The starting design was a 115-residue nanobody set against the addiction module toxin RelE from an unclassified Chloroflexota bacterium (the sequence may cover just one domain). Its CDR2 lay across the target's helices, CDR3 met an N-terminal strand, and CDR1 sat between them. Nothing here was measured: structures and binding outcomes alike were computed.

Target sequence: MSYNIKISRKAEKEIAHLPSKIRRQVVEKILSLENNPYSQDIKQLKGEKDAYRVDSGEYRILFYLDNQVKEVTIFRVKHRRDVYRNL

Starting nanobody, numbered sequentially rather than by an antibody scheme: EVQLVESGGGLVQAGESLRLSCAASGSISSFFGLGWYRQPPGKQREGVAAIILGDIIIYAESVKGRFAISKANAKNTVYLQMNSLRPEDTAVYYCKVSNSVDAYWGQGTQVTVSS

Backbone model:
Amino acid sequence: MSYNIKISRKAEKEIAHLPSKIRRQVVEKILSLENNPYSQDIKQLKGEKDAYRVDSGEYRILFYLDNQVKEVTIFRVKHRRDVYRNL
Amino acid sequence: EVQLVESGGGLVQAGESLRLSCAASGSISSFFGLGWYRQPPGKQREGVAAIILGDIIIYAESVKGRFAISKANAKNTVYLQMNSLRPEDTAVYYCKVSNSVDAYWGQGTQVTVSS
Repeated sequence: MSYNIKISRKAEKEIAHLPSKIRRQVVEKILSLENNPYSQDIKQLKGEKDAYRVDSGEYRILFYLDNQVKEVTIFRVKHRRDVYRNL
Repeated sequence: EVQLVESGGGLVQAGESLRLSCAASGSISSFFGLGWYRQPPGKQREGVAAIILGDIIIYAESVKGRFAISKANAKNTVYLQMNSLRPEDTAVYYCKVSNSVDAYWGQGTQVTVSS
């Protein structure tokens, strides 16, 4: 019942540029989605089909969720202040 | 496109060590994720250890302090050093490599820990 995690190139770059402590926390949160995304406090994004967010401190992890193939695709990792600028 | 072959499993006594190897048919240096998973008898596959983005190392709580994941890019190989083995570590161990497009799995190697 686990989900496969994919990370877009853009999200990879965003994660790579985070300070090391925050980067580890973000990666830990992303991997937690493998077991069951719905066991986390996820929220659906307004105006995006099948897109969700989950928070790691001040950062938001944006992802698509496909329940039929059990796949999570991380497409952005942004500071909560910046989320609305580039959606 | 990338083949993965695990080796190093076997039957050992509790408290002993094993080192698993995962040999890849191609370069592992560009994959965002390198990991070990295990499937205990009658249970679902679970994550054990991972190297993410080349330098972020994550362990399952049950193995932290006992297991160590590492890699050798020049050999296209991922390792899992398993120390202080317990009967509950008995499982088929799989390696996985992943990028933004694909994930590749090995066929698995059996680890059996008797008391």

The nanobody's framework also took part, with Tyr37 hydrogen-bonding to the target's Glu34. Every substitution below was made in the nanobody, on the running best, and every contact partner belongs to the target.

Round 1 made I56P in CDR2, where isoleucine had rested against Arg23. Predicted affinity fell, and the variant could not be placed reliably on the target. Proline restricts the backbone and lacks an amide hydrogen, which may have disturbed the neighbouring backbone hydrogen bond from the nanobody's Ile57 to Arg24.

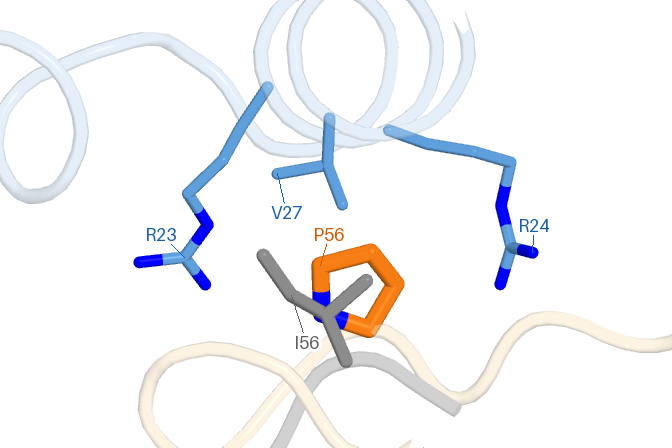
I56P near Arg23, Arg24 and Val27, with the old side chain gray, the new one orange and target residues blue. Throughout, dashed lines are the polar contacts of just the one model drawn; only those that persist from model to model count as bonds in the text.

Round 2 tried F32L in CDR1, replacing a ring that packed against Ile7 and Glu12. The variant underperformed in silico, with no dependable pose. Leucine is still hydrophobic, so the missing quality was probably the ring's size or flat shape.

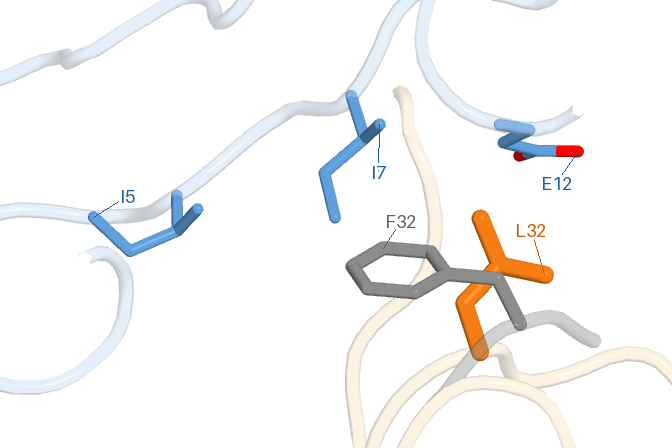
F32L beside Ile5, Ile7 and Glu12.

In round 3, F32D put an acid in place of the same ring. This was predicted to be deleterious, and the binding mode was uncertain. Aspartate would offer Ile7 little nonpolar surface and might repel Glu12.

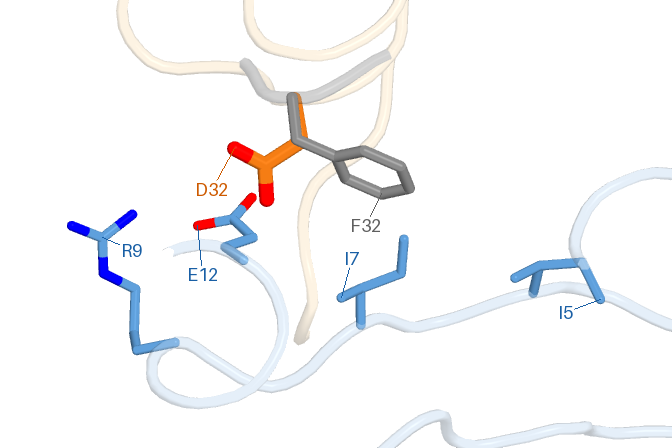
F32D laid onto the earlier design's pose, with Ile5, Ile7, Arg9 and Glu12.

Round 4 paired I52L, at a CDR2 contact with Val27, with K96Y, at a CDR3 salt bridge to Glu34. Predicted affinity decreased, and no convincing complex emerged. Losing the positive charge is a plausible cause, although the two effects could not be separated.

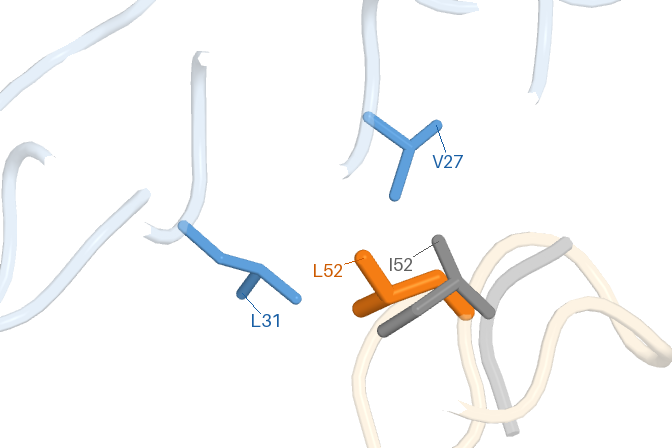
I52L next to Val27 and Leu31.

Round 5 combined F32G, L53D, I56L and I57Q. The old residues had touched, respectively, Ile7 and Glu12, Glu12 and Ile15, Arg23, and (through the backbone) Arg24. The set was expected to reduce affinity and left the pose unresolved. Removing the ring and placing an acid near Glu12 could each have contributed.

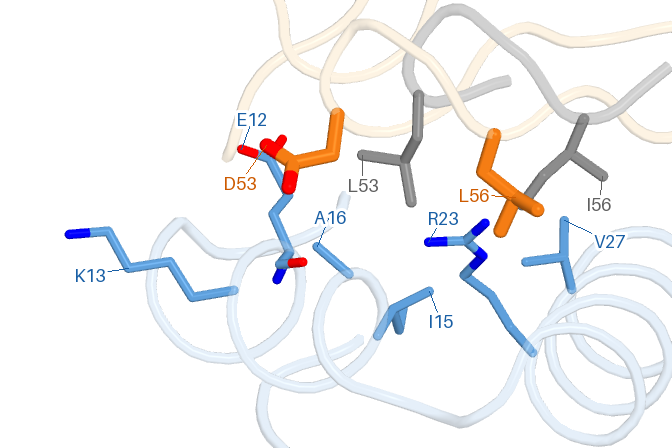
L53D and I56L among Glu12, Lys13, Ile15, Ala16, Arg23 and Val27.

Round 6 returned to the isoleucine lying against Arg23, with I56H. Predicted affinity fell, with no trustworthy pose to inspect. A flat, polar ring may fit this spot less well than a compact, branched side chain.

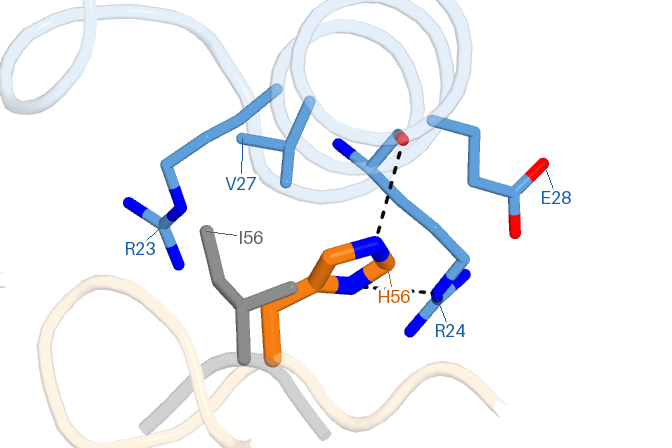
I56H with Arg23, Arg24, Val27 and Glu28.

In round 7, F32W enlarged the ring that lay on Ile7 and Glu12. Predicted affinity rose sharply, and the variant became the running best. Trp32 kept those contacts and reached Ile5 and Lys6, while the nanobody's Lys96 gained a hydrogen bond to Asn4. The broader indole probably covered more of the surface between strand and helix, which would also explain why leucine and aspartate fell short.

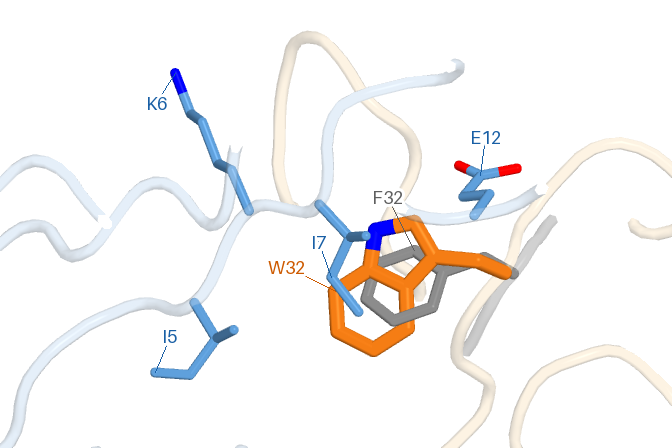
F32W against Ile5, Lys6, Ile7 and Glu12.

Round 8 used I52V to shorten a side chain that now touched both Val27 and Leu31. The substitution was predicted to be neutral and was not kept. Valine held Val27 but no longer reached Leu31, suggesting that the extra contact was worth little.

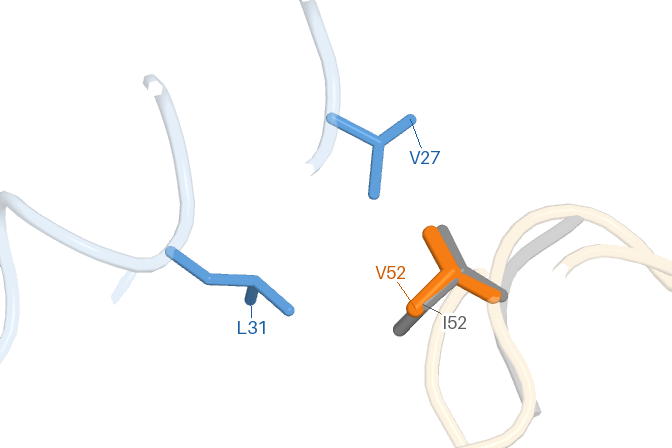
I52V facing Val27 and Leu31.

Round 9 made D102G in CDR3, where aspartate only grazed Lys6. Predicted affinity stayed about level, so the running best stood. Glycine grazed Lys6 too; elsewhere in the nanobody, Ile56 gained contact with Arg24 and Lys96 lost its bond to Asn4. The acid apparently contributed little.

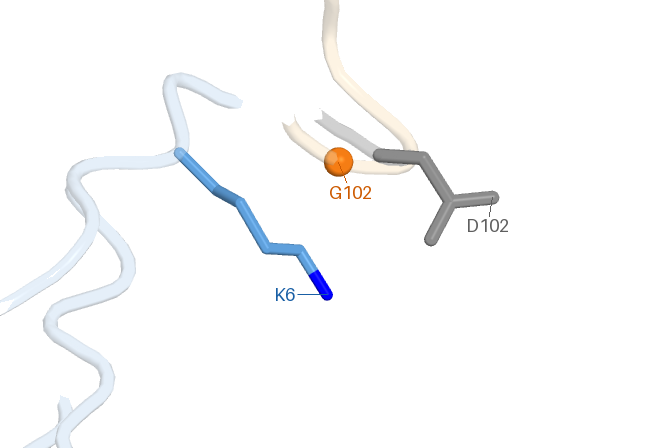
D102G near Lys6.

Round 10 brought together W32Y, D55W, I58N and V101D. Trp32 had covered Ile5, Lys6, Ile7 and Glu12, Asp55 had formed a salt bridge with Arg23, Ile58 had packed on Glu28 and Leu31, and Val101 had made a backbone hydrogen bond to Lys6. Predicted affinity fell steeply, and no reliable pose remained. With so much of the interface altered, no single substitution could be blamed.

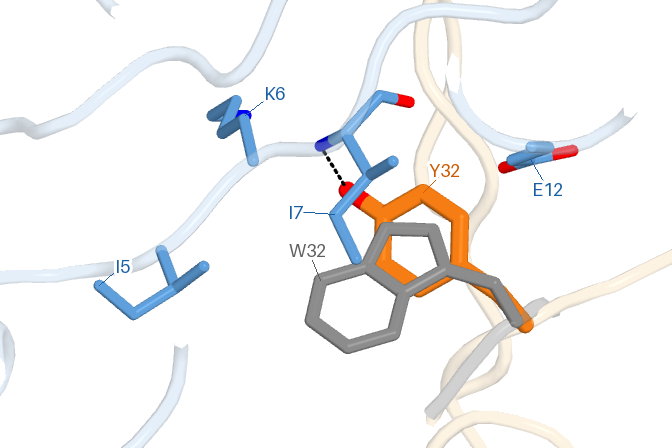
W32Y beside Ile5, Lys6, Ile7 and Glu12.

In round 11, G54M added a side chain at a CDR2 position with no consistent target contact. The variant underperformed in silico. Methionine found no lasting partner either, and the nanobody's Lys96 lost its bond to Asn4. That bond had also vanished in a neutral round, so the contacts did not explain the decline.

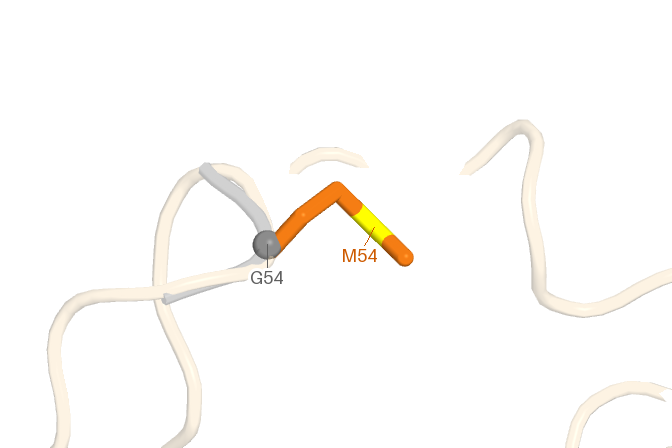
G54M, with no target residue close enough to draw.

Round 12 tested S100N in CDR3, where serine had rested on Ser8. Predicted affinity was essentially unchanged, and the substitution was dropped. Asparagine merely brushed Lys6, Ile7, Arg9 and Glu12, and the bond from the nanobody's Lys96 to Asn4 disappeared. Such glancing contacts seemed to add little.

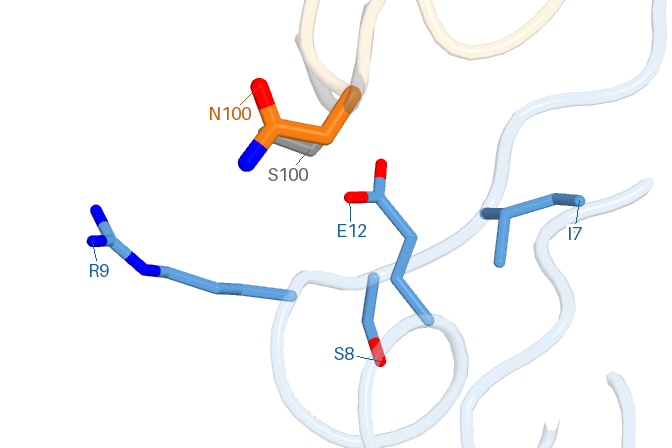
S100N among Ile7, Ser8, Arg9 and Glu12.

Round 13 joined L53I, at a contact with Glu12 and Ile15, to A103S, at a CDR3 position without a regular partner. The pair was expected to enhance affinity, and both entered the running best. Ile53 added Ala16 to the old contacts, Ser103 hydrogen-bonded to Asn4, and the nanobody's Ile56 picked up Arg24. Better helix packing, the new hydroxyl or both may have been responsible.

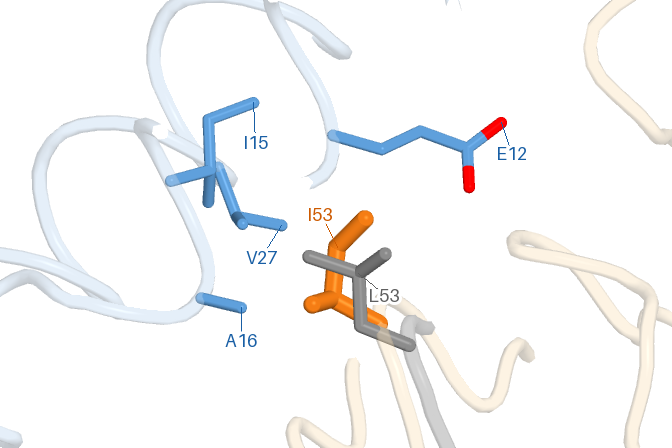
L53I with Glu12, Ile15, Ala16 and Val27.

Round 14 made I53Y, D55P, I56P and D102Y. Ile53 had lain on Glu12, Ile15 and Ala16, and Ile56 on Arg23, Arg24 and Val27, while Asp55 and Asp102 only skimmed Arg23 and Lys6, respectively. The combination was predicted to be strongly deleterious and could not be placed with confidence. Consecutive prolines might have distorted CDR2, and I56P had already underperformed alone, though the tyrosines may also have mattered.

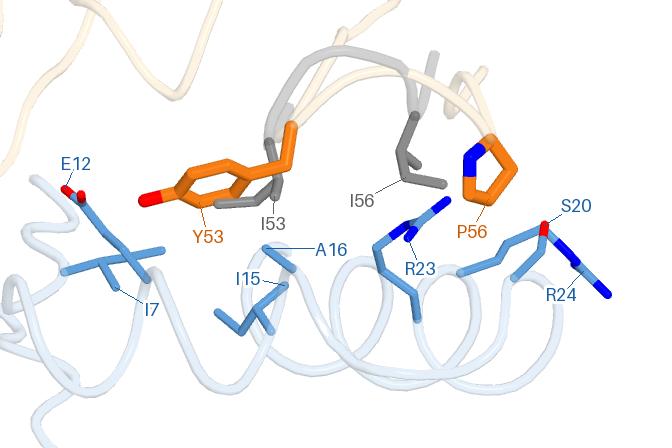
I53Y and I56P near Ile7, Glu12, Ile15, Ala16, Ser20, Arg23 and Arg24.

Round 15 reworked CDR2 with I52V, G54M, I56T and I58L. Ile52 had touched Val27 and Leu31, and Gly54 nothing consistently. Ile56 had packed on Arg23, Arg24 and Val27, and Ile58 on Val27, Glu28 and Leu31. Predicted affinity increased, and all four were carried forward.

Val52 kept Val27, Met54 settled against Ala16 and Arg23, and Thr56 hydrogen-bonded to Arg23 while still touching Arg24. Leu58 lay on Arg24, Val27 and Glu28, and the nanobody's Trp32 traded Lys6 for Leu31. Threonine keeps isoleucine's branching close to the backbone, which proline and histidine lack, and adds a hydroxyl. Since I52V alone had been neutral and G54M alone deleterious in the predictions, methionine's value probably depended on its new neighbours, but no one substitution could be credited.

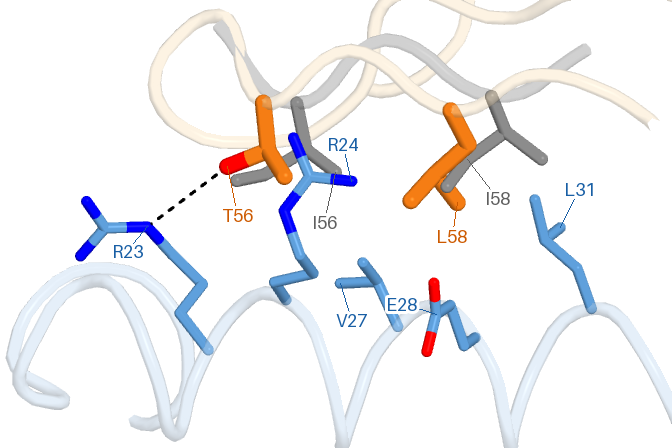
I58L and I56T along Arg23, Arg24, Val27, Glu28 and Leu31.

Round 16 made I28L in CDR1 and N99S in CDR3, neither position having a persistent target contact. The pair was predicted to be neutral and was set aside. Leu28 still had no partner and Ser99 only brushed Lys6 and Ile7, as might be expected outside the main interface.

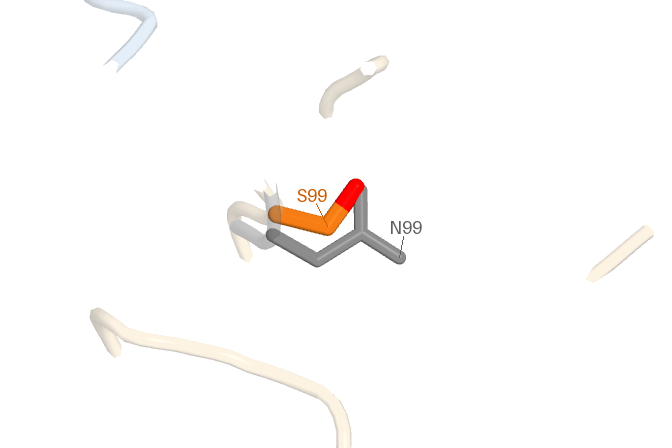
N99S, with no target residue near enough to be shown.

Round 17 introduced the acids S100D and V101D. Ser100 had lightly touched Lys6, Ile7, Arg9 and Glu12, and Val101 had bonded to Lys6 through the backbone. Predicted affinity decreased. Asp100 formed a salt bridge with Arg9 and Asp101 kept the backbone bond, but the nanobody lost the contacts of Leu58 with Arg24 and Lys96 with Asn4. Crowding acids beside its own Asp102, and near the target's Glu12, may have cost more than the bridge returned.

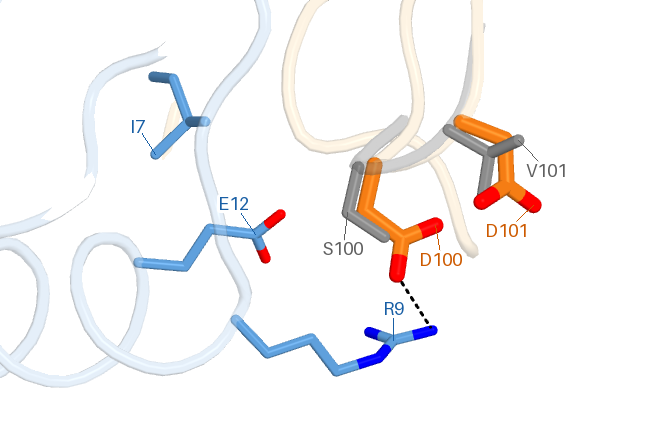
S100D and V101D beside Ile7, Arg9 and Glu12.

Round 18 combined W32R, I53Y, V101Q and S103Q. Trp32 had packed on Ile5, Ile7, Glu12 and Leu31, and Ile53 on Glu12, Ile15 and Ala16. Val101 and Ser103 had hydrogen-bonded to Lys6 and Asn4, respectively. The set was expected to reduce affinity greatly, and no credible pose was found. Putting a charge on the largely hydrophobic patch under the tryptophan is a likely contributor, though it was not tested alone.

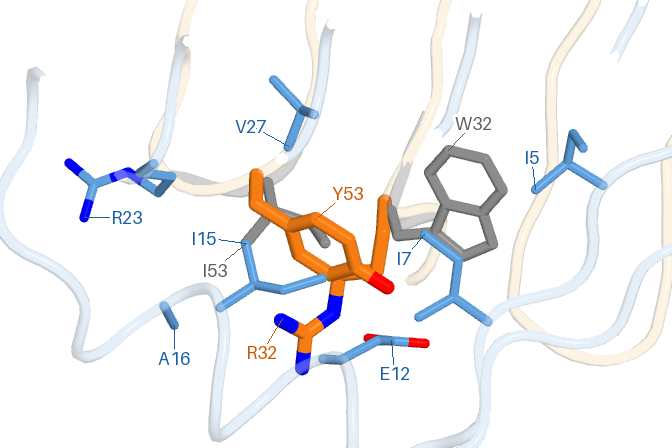
I53Y and W32R laid onto the earlier design's pose, with Ile5, Ile7, Glu12, Ile15, Ala16, Arg23 and Val27.

Round 19 paired V52I, at the Val27 contact, with K96R, where lysine bonded to Asn4 and formed a salt bridge with Glu34. Predicted affinity fell. Arginine kept both interactions, and Ile52 regained Leu31 as the nanobody's Trp32 lost it. The longer side chain at 52 may have competed with the tryptophan in this remodelled loop, or arginine may have fitted less well; the contacts did not settle which.

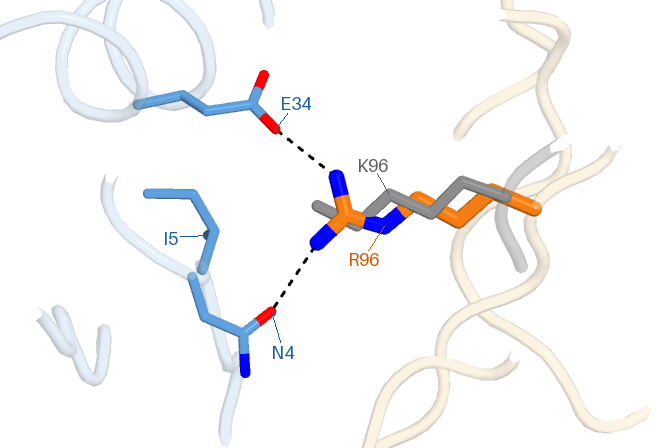
K96R with Asn4, Ile5 and Glu34.

The best design overall came from round 15 and carried F32W, I52V, L53I, G54M, I56T, I58L and A103S. It far outperformed the starting design in silico, with a confidently modelled interface.

Final sequence: EVQLVESGGGLVQAGESLRLSCAASGSISSFWGLGWYRQPPGKQREGVAAIVIMDTILYAESVKGRFAISKANAKNTVYLQMNSLRPEDTAVYYCKVSNSVDSYWGQGTQVTVSS

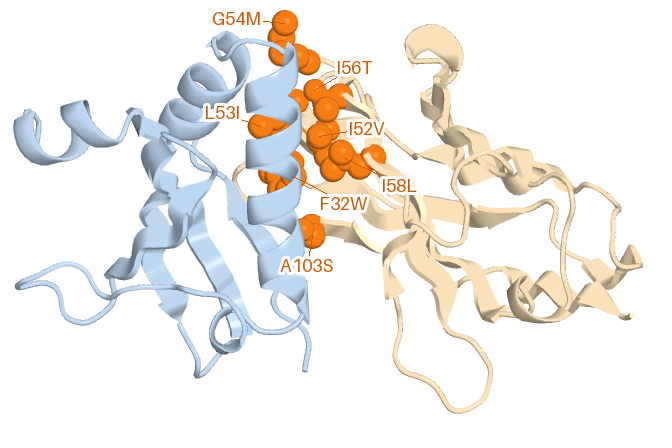
The whole final complex, with the target pale blue, the nanobody pale orange and side chains that differ from the start as orange spheres.

Against this target, the predictions favor above all a large aromatic side chain at nanobody position 32, with tryptophan covering the target's Ile5, Ile7, Glu12 and Leu31. Along the helices, they favor aliphatic residues at 52, 53 and 58, and threonine at 56 to hydrogen-bond with Arg23. Methionine at 54 was favored only within the reworked CDR2. The preferred designs kept Tyr37 and Lys96 on the target's Glu34, along with backbone hydrogen bonds from positions 57 and 101 to Arg24 and Lys6, and added a small hydroxyl at 103 for Asn4.

The predictions disfavor leucine or aspartate at 32, proline or histidine at 56, and paired acids at 100 and 101. Less certainly, because these came only in combinations, they also argue against replacing Lys96 or putting tyrosine or aspartate at 53.